# Nanobody variants against a ribonuclease P protein component

The target was the ribonuclease P protein component from an unclassified Nitrospirota.

Target sequence: MARLSEDRSFFLKKSGDIERVKKTGRRLPTPLFNLMSCRSDMPHARVGVIVGKRLGGAVVRNRAKRLFRELARRVRGRLVPGRDLLIFPRHGALEAAPLVLQEAWLAALRQQALMRSSEEA

Starting nanobody binder, numbered sequentially along the chain: DVQLQASGGGSVQAGGSLRLSCVASQNINTQYLMGWYRQVPGSQRERVALIYLTVSDYAGSVEGRFTISRDNAKNSIYLQMNNLKPEDSAVYYCRADLEGDYWGQGTQVTVSS

Here is the predicted structure of the unmutated complex.
């Protein structure tokens, strides 16, 4: 599958999908971001990164969005299908060392059972 | 609410060691981002060390000399400070963060040359 097609189908963009996850999703707070997730009928997981003005100016918000989109891409093939995820970065994510942020991200995914086991095929 | 009590500060000569302790009022689990910050008069608080889940992170100026640790059974975090320098003199604060930001009362560290 082409890389452009994978990104287009992976990242949530439609406001209706985003509002559904905000209203019905399961919330997990962390020190560096909040995670919301819910089921979907899609054959694969999708991820949206939601940055509000309270996080900072445009440069700060774009940096946060880029950071979390990259984190999401790195686990794309390992996410449980049929899940829509929203990530709400907090200011602490921009100050955290990369290893701390990565550990927070992976731990949150595991806590919400969003990572596939290699043995469950 | 999480209440934090920091202790272990004091005066020491350069090259000496101190161990700071911070006790929390409730069970702090690995989900809390815990840390130590320090402040000298006229400056902003600066990060010294963080501990979250299985990872720790340090400011460059203290790396290799300071060690943060956590004892969940005692609801505590610690900062072992070795090879202290006069520039380490500051009030040290502990912090707990999850959905709220909680700070302890400071403990003074003074390092004389």
């Amino acid at each position: 599958m082409a890389r452009l097609s994978e990104d287009r189908s992976f990242f949530l963009k439609k406001s209706g999908d985003i509002e559904r996850v905000k209203k019905t999703g399961r919330r997990l707070p962390t020190p560096l971001f909040n995670l919301m997730s819910c089921r979907s009928d899609m054959p694969h997981a999708r991820v949206g990164v939601i940055v509000g003005k309270r996080l900072g100016g445009a440069v700060v918000r774009n940096r946060a969005k880029r950071l979390f989109r990259e984190l999401a891409r790195r686990v794309r093939g390992r996410l449980v299908p049929g899940r829509d995820l929203l990530i709400f970065p907090r200011h602490g994510a921009l100050e955290a060392a990369p290893l701390v942020l990565q550990e927070a991200w992976l731990a949150a995914l595991r806590q919400q059972a969003l990572m596939r086991s290699s043995e469950e095929a | 609410d999480v209440q934090l009590q920091a202790s272990g500060g004091g005066s020491v000569q350069a090259g000496g060691s101190l161990r700071l302790s911070c006790v929390a009022s409730q069970n702090i689990n690995t989900q809390y981002l815990m840390g130590w910050y320090r402040q000298v008069p006229g400056s902003q608080r600066e990060r010294v060390a963080l501990i979250y889940l299985t990872v720790s992170d340090y400011a460059g100026s203290v790396e290799g000399r300071f060690t943060i640790s956590r004892d969940n059974a005692k609801n505590s975090i610690y900062l072992q400070m070795n090879n202290l320098k006069p520039e380490d003199s500051a009030v040290y604060y502990c912090r707990a963060d999850l959905e709220g930001d909680y700070w302890g009362q400071g403990t003074q560290v003074t390092v004389s040359s």

All structures and binding effects described here came from prediction, and none was measured.

## The CDR2 loop

With L to D at position 50, in CDR2, the binder's predicted hold on the target loosened sharply. L50 had made no lasting contact with the target, and the variant could not be placed reliably, so contacts offered no explanation. The starting design remained the running best.

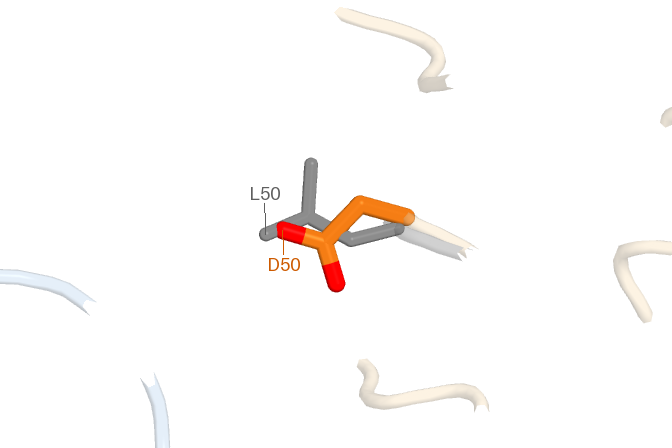
L to D at position 50, laid onto the earlier pose, with the old side chain gray and the new one orange; target residues, blue in the close-ups, were too distant to draw here. In every panel, a dashed line is a polar contact in that particular model; some don't hold up in repeat predictions, and the text doesn't count them.

What L to R at position 53 did was boost predicted binding. L53 had rested against the target's helical E103, a charge that leucine could not answer. R53 kept that contact, added a salt bridge to E103 and reached target A107, one turn along the helix. Binder Y52 also settled against E103, while binder Q31 lost a hydrogen bond to target Q111. A long, positive side chain probably suited this acidic spot, and the variant became the running best.

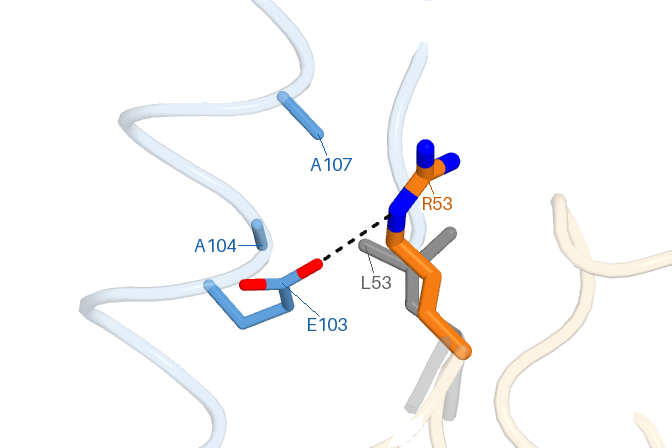
L to R at position 53, with target E103, A104 and A107.

In the modelled complex, the variant with Y to R at position 52 and G to E at position 100 bound far less favorably than the running best. Binder Y52 had lain across target P31, V100, E103 and A104, while binder G100, in CDR3, had only grazed target R90. No dependable binding arrangement emerged. Losing an aromatic ring from a mostly nonpolar patch may have hurt, as may replacing a flexible glycine, but the mutations were not separated. Neither was kept.

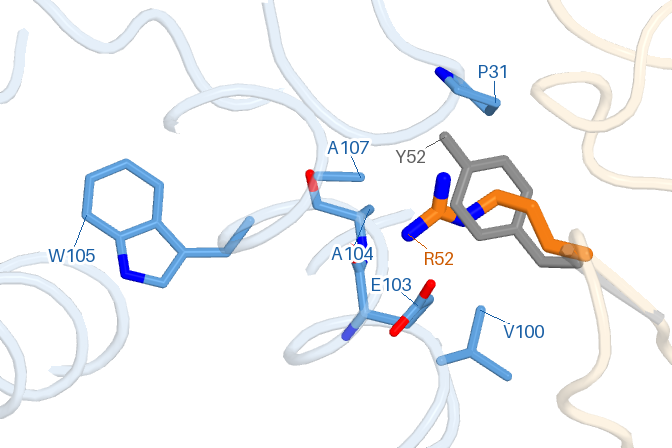
Y to R at position 52, laid onto the earlier pose, with target P31, V100, E103, A104, W105 and A107.

## CDR1 and the neighboring position 50

With L to Y at position 33, in CDR1, the computed hold weakened greatly. L33 had made a nonpolar contact with P31, in a target loop. The tyrosine variant had no trustworthy placement, which left unclear why the larger ring fared badly in this background. It was dropped.

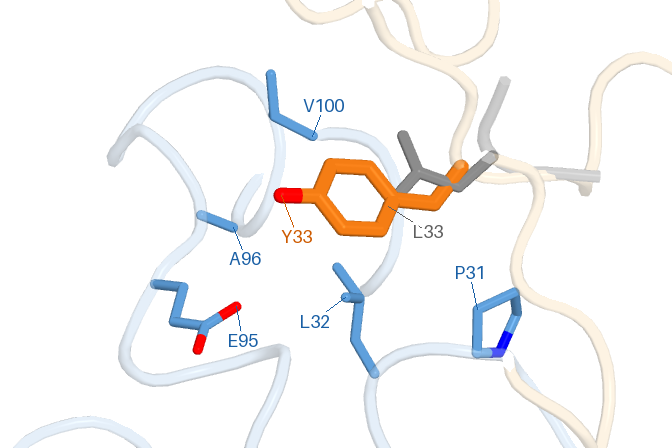
L to Y at position 33, with target P31, L32, E95, A96 and V100.

Q to N at position 31 left predicted binding about as it was. Binder Q31 had only brushed target P31 and Q111, whereas the shorter N31 formed a hydrogen bond to Q111. A bond at the edge of an interface competes with water, which may be why it brought no clear gain. Q31 stayed.

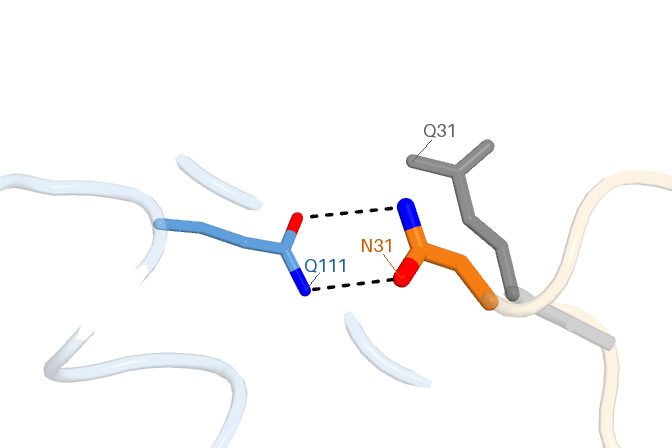
Q to N at position 31, with target Q111.

The variant with L to D at position 50, now made alongside R53, was predicted to bind much less favorably than the running best. As before, L50 had no stable target contact to lose, and the aspartate variant could not be positioned with confidence. The cause remained unexplained, and the mutation was discarded.

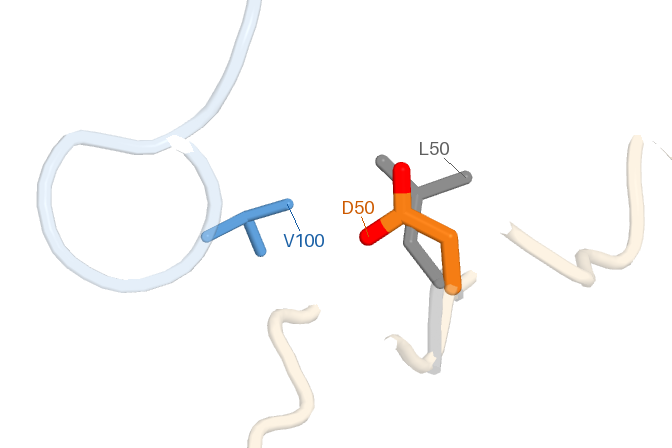
L to D at position 50, laid onto the earlier pose, with target V100.

## The surface from target P31 to V100

With D to L at position 97, in CDR3, the modelled hold tightened. Binder D97 had formed a salt bridge with target R90 in the starting design, but in the running best it merely skimmed target P31. L97 sat properly against that proline, and the binder's framework residue R47 gained a hydrogen bond to the backbone of target E95. A nonpolar side chain was probably a better partner for the proline ring than an unpaired charge. This variant, carrying R53 and L97, became the running best.

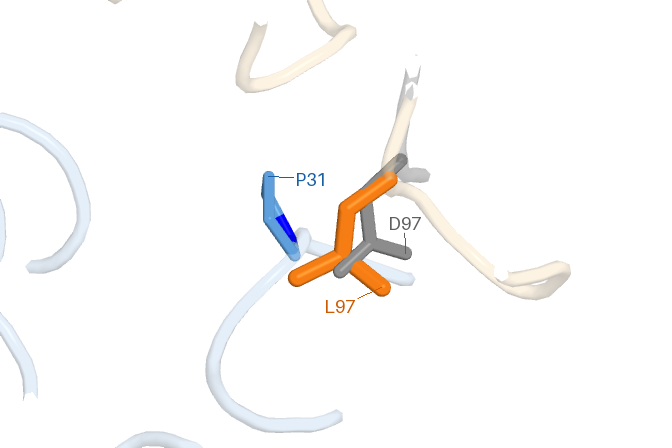
D to L at position 97, with target P31.

Together, L to Y at position 33 and L to D at position 50 boosted predicted binding. L33 had contacted target P31 and V100, and Y33 extended that coverage to L32 and A96. L50 had scarcely reached target V100, whereas D50 lay against A97 and V100 and accepted a hydrogen bond from the A97 backbone. Binder R47 moved against target A96 and A97, and binder D57 against target L99. In exchange, binder Y52 left target V100, binder L98 left target T30, and binder E99 lost its salt bridge to target R27.

The binder appeared to have shifted toward the target's E95 to V100 stretch. Each mutation had fared very poorly alone, but those tests preceded L97, so the reversal could reflect cooperation between the pair, the new background, or both. Both mutations joined the running best.

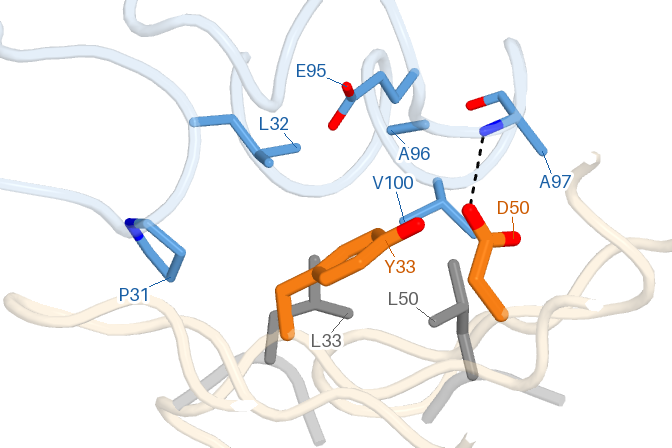
L to Y at position 33 and L to D at position 50, with target P31, L32, E95, A96, A97 and V100.

## Target H91, the adjoining helix and the P31 loop

In the modelled complex, the variant with D to S at position 101 bound less favorably than the running best. Binder D101, in CDR3, had leaned on target H91 and hydrogen-bonded to it. S101 kept no consistent contact. Serine can also form hydrogen bonds, but it probably lacked the reach and charge to engage this histidine. D101 was retained.

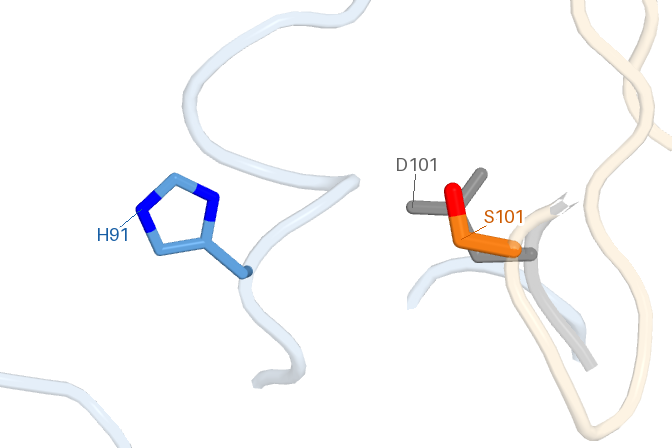
D to S at position 101, with target H91.

With D to K at position 50 and V to L at position 55, the predicted hold loosened greatly. K50 lost the aspartate's bond to the target A97 backbone and found no steady partner, while L55 touched target L99, V100 and E103 just as V55 had. Binder Y33 and R47 both left target A96, and R47 lost its bond to the E95 backbone. Older contacts returned, including the salt bridge from binder E99 to target R27. Lysine cannot accept a backbone hydrogen bond through its side chain, making it the likelier cause, though neither mutation was tested alone. Both were dropped.

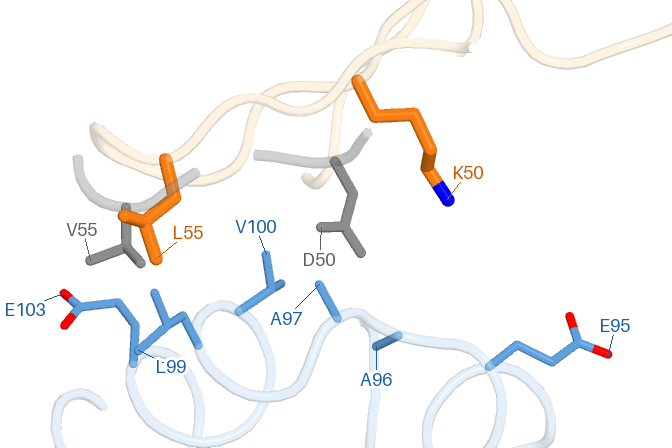
D to K at position 50 and V to L at position 55, with target E95, A96, A97, L99, V100 and E103.

What L to F at position 98 did was leave computed binding essentially unchanged. Binder L98 had rested on target P31 and made a backbone hydrogen bond to target R90. F98 preserved both and also reached target T30. The site seemed to have room for a larger nonpolar group without rewarding it, and L98 stayed.

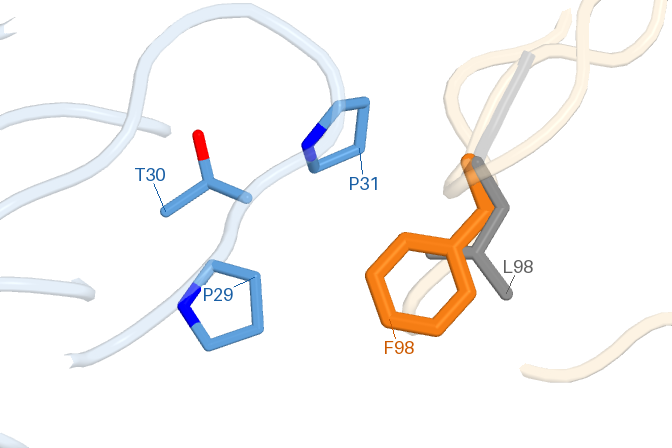
L to F at position 98, with target P29, T30 and P31.

The variant with Y to I at position 33 and D to V at position 50 was modelled as binding less favorably than the running best. I33 kept target P31, L32 and V100 but missed A96. V50 only grazed target V100 and gave up A97, including the backbone bond. Binder R47 lost its contacts with target E95, A96 and A97, while the older contacts with target R27, T30 and V100 reappeared. These branched, nonpolar side chains apparently could not maintain the shifted arrangement, although their separate effects were unknown. Neither was kept.

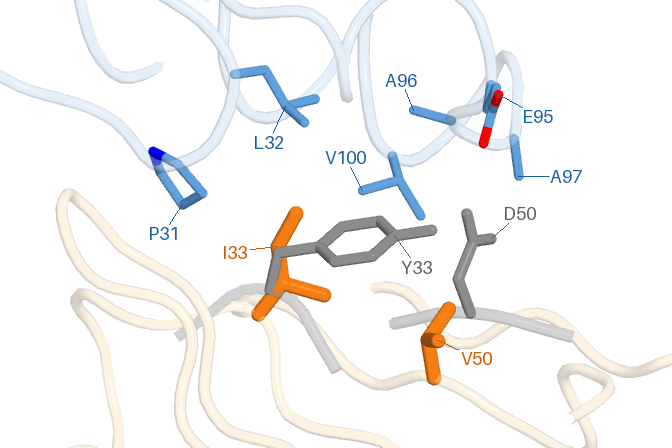
Y to I at position 33 and D to V at position 50, with target P31, L32, E95, A96, A97 and V100.

With E to D at position 99, the predicted hold was about the same. Binder E99 had by then been engaging target R90 through a backbone hydrogen bond, and D99 did likewise. A contact made by the main chain would be expected to survive a shorter side chain. The running best kept E99.

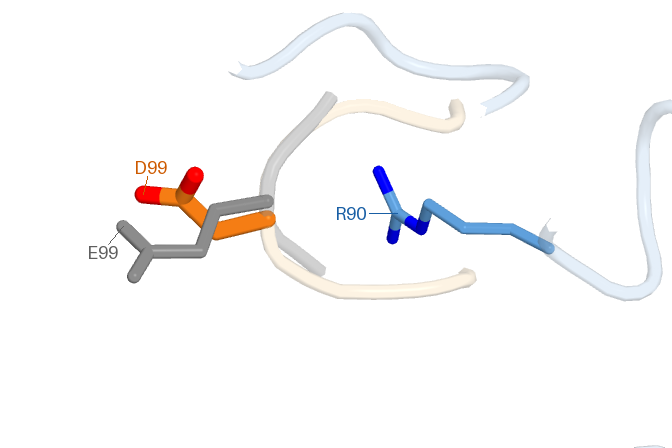
E to D at position 99, with target R90.

The combination of Y to W at position 32 and D to L at position 50 sharply reduced predicted binding. Binder Y32 had made only glancing contact with target P31, while D50 had been bonded to the target A97 backbone. The variant yielded no reliable complex. It restored the pairing of Y33 with L50 that had fared badly earlier, hinting that Y33 depended on its neighbor, but the bulky tryptophan could also have been responsible. Both mutations were discarded.

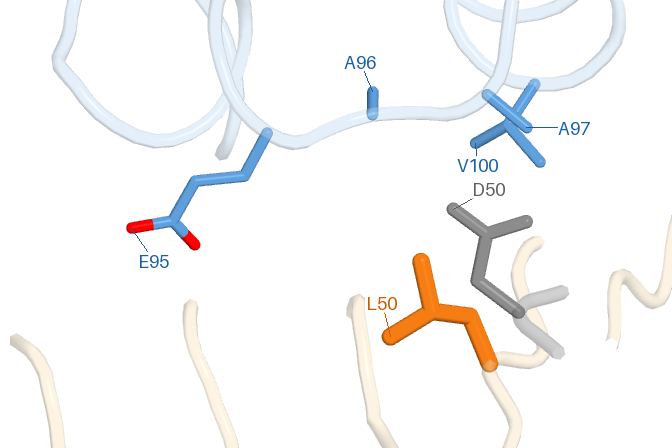
D to L at position 50, with target E95, A96, A97 and V100.

In the calculations, the variant with R to H at position 95 bound far less favorably than the running best. Binder R95, in CDR3, had hydrogen-bonded to target H91 and formed a salt bridge with target E95. With histidine, the binder's position on the target was uncertain. Shorter and mostly neutral, histidine was probably unable to serve both partners. R95 stayed.

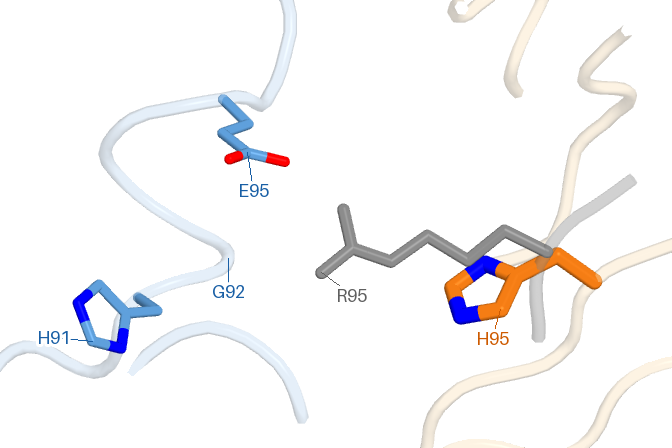
R to H at position 95, with target H91, G92 and E95.

With L to N at position 97, the modelled hold loosened markedly. Like L97, N97 lay against target P31, and it added hydrogen bonds to the P31 backbone and to target R90. The contacts alone therefore did not explain the loss. Since leucine had also outperformed aspartate here, a reasonable inference was that nonpolar cover for the proline mattered more than bonds from a polar group that first had to shed water. L97 was retained.

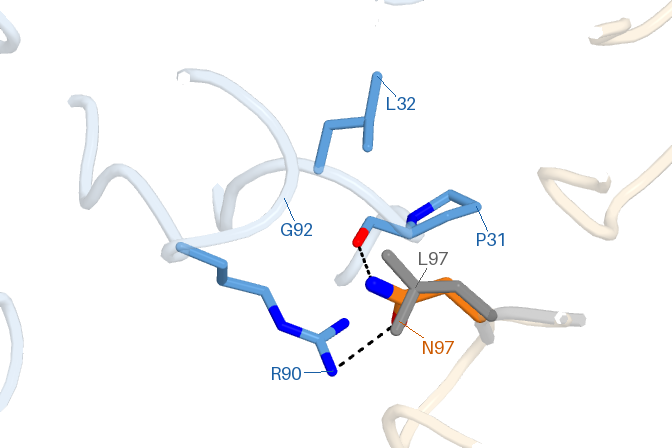
L to N at position 97, with target P31, L32, R90 and G92.

What Y to L at position 33 and R to K at position 53 did together was reduce predicted binding. L33 kept target P31 and V100 but lost L32 and A96. K53 still lay along target E103 and A107, yet formed no salt bridge despite its charge. Binder R47 again let go of target E95, A96 and A97, while binder L98 regained target T30 and binder E99 regained target R27 and P29. Either mutation could have contributed, and neither was carried forward.

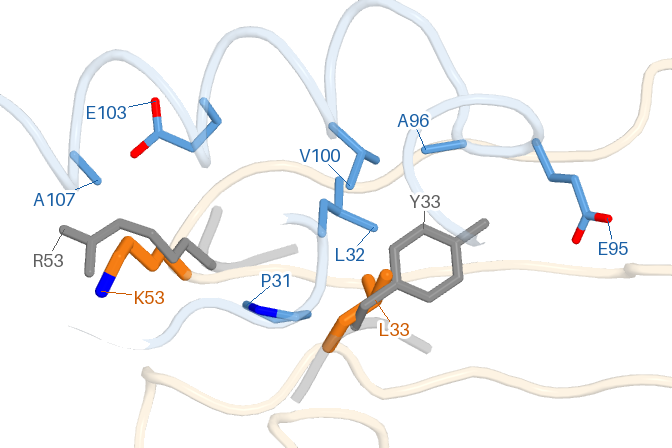
Y to L at position 33 and R to K at position 53, with target P31, L32, E95, A96, V100, E103 and A107.

## The assembled interface

The best design overall carried L to Y at position 33, L to D at position 50, L to R at position 53 and D to L at position 97. It was predicted to bind far better than the starting design, with a confidently modelled interface.

Final sequence: DVQLQASGGGSVQAGGSLRLSCVASQNINTQYYMGWYRQVPGSQRERVADIYRTVSDYAGSVEGRFTISRDNAKNSIYLQMNNLKPEDSAVYYCRALLEGDYWGQGTQVTVSS

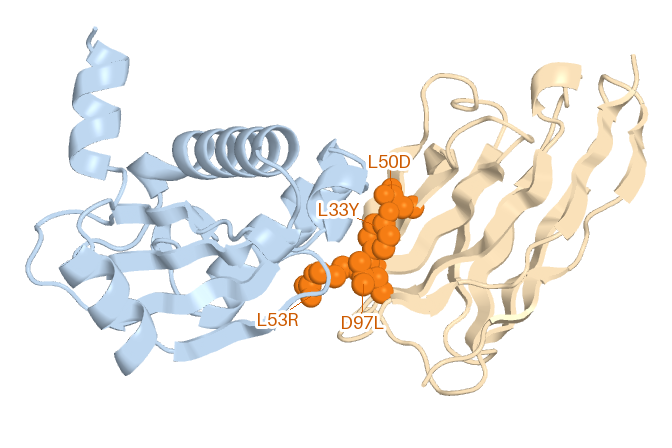
The whole final complex, with the target pale blue, the binder pale orange and the side chains that differ from the start as orange spheres.

## What the target wanted from a binder

The predictions favored nonpolar cover for target P31 and the nearby helical surface, supplied by binder Y33, Y52, V55, L97 and L98. Position 97 did best with leucine, and position 98 accepted leucine or phenylalanine. Around this patch they favored specific polar partners: arginine at binder position 53 for target E103, arginine at 95 for target H91 and E95, and aspartate at 101 for target H91. Binder D50 and R47 engaged the target backbone at A97 and E95, but Y33 and D50 were favored only when introduced together into a design that already had L97.

The predictions argued against small polar residues at binder position 97, histidine at 95 and serine at 101. Once Y33 and D50 were in place, every variant that replaced either was predicted to bind less well, though each carried a second mutation. Conservative changes at binder positions 31 and 99 made little difference. Added contacts were an unreliable guide: neither the bond to target Q111 nor the restored salt bridge to target R27 came with better predicted binding.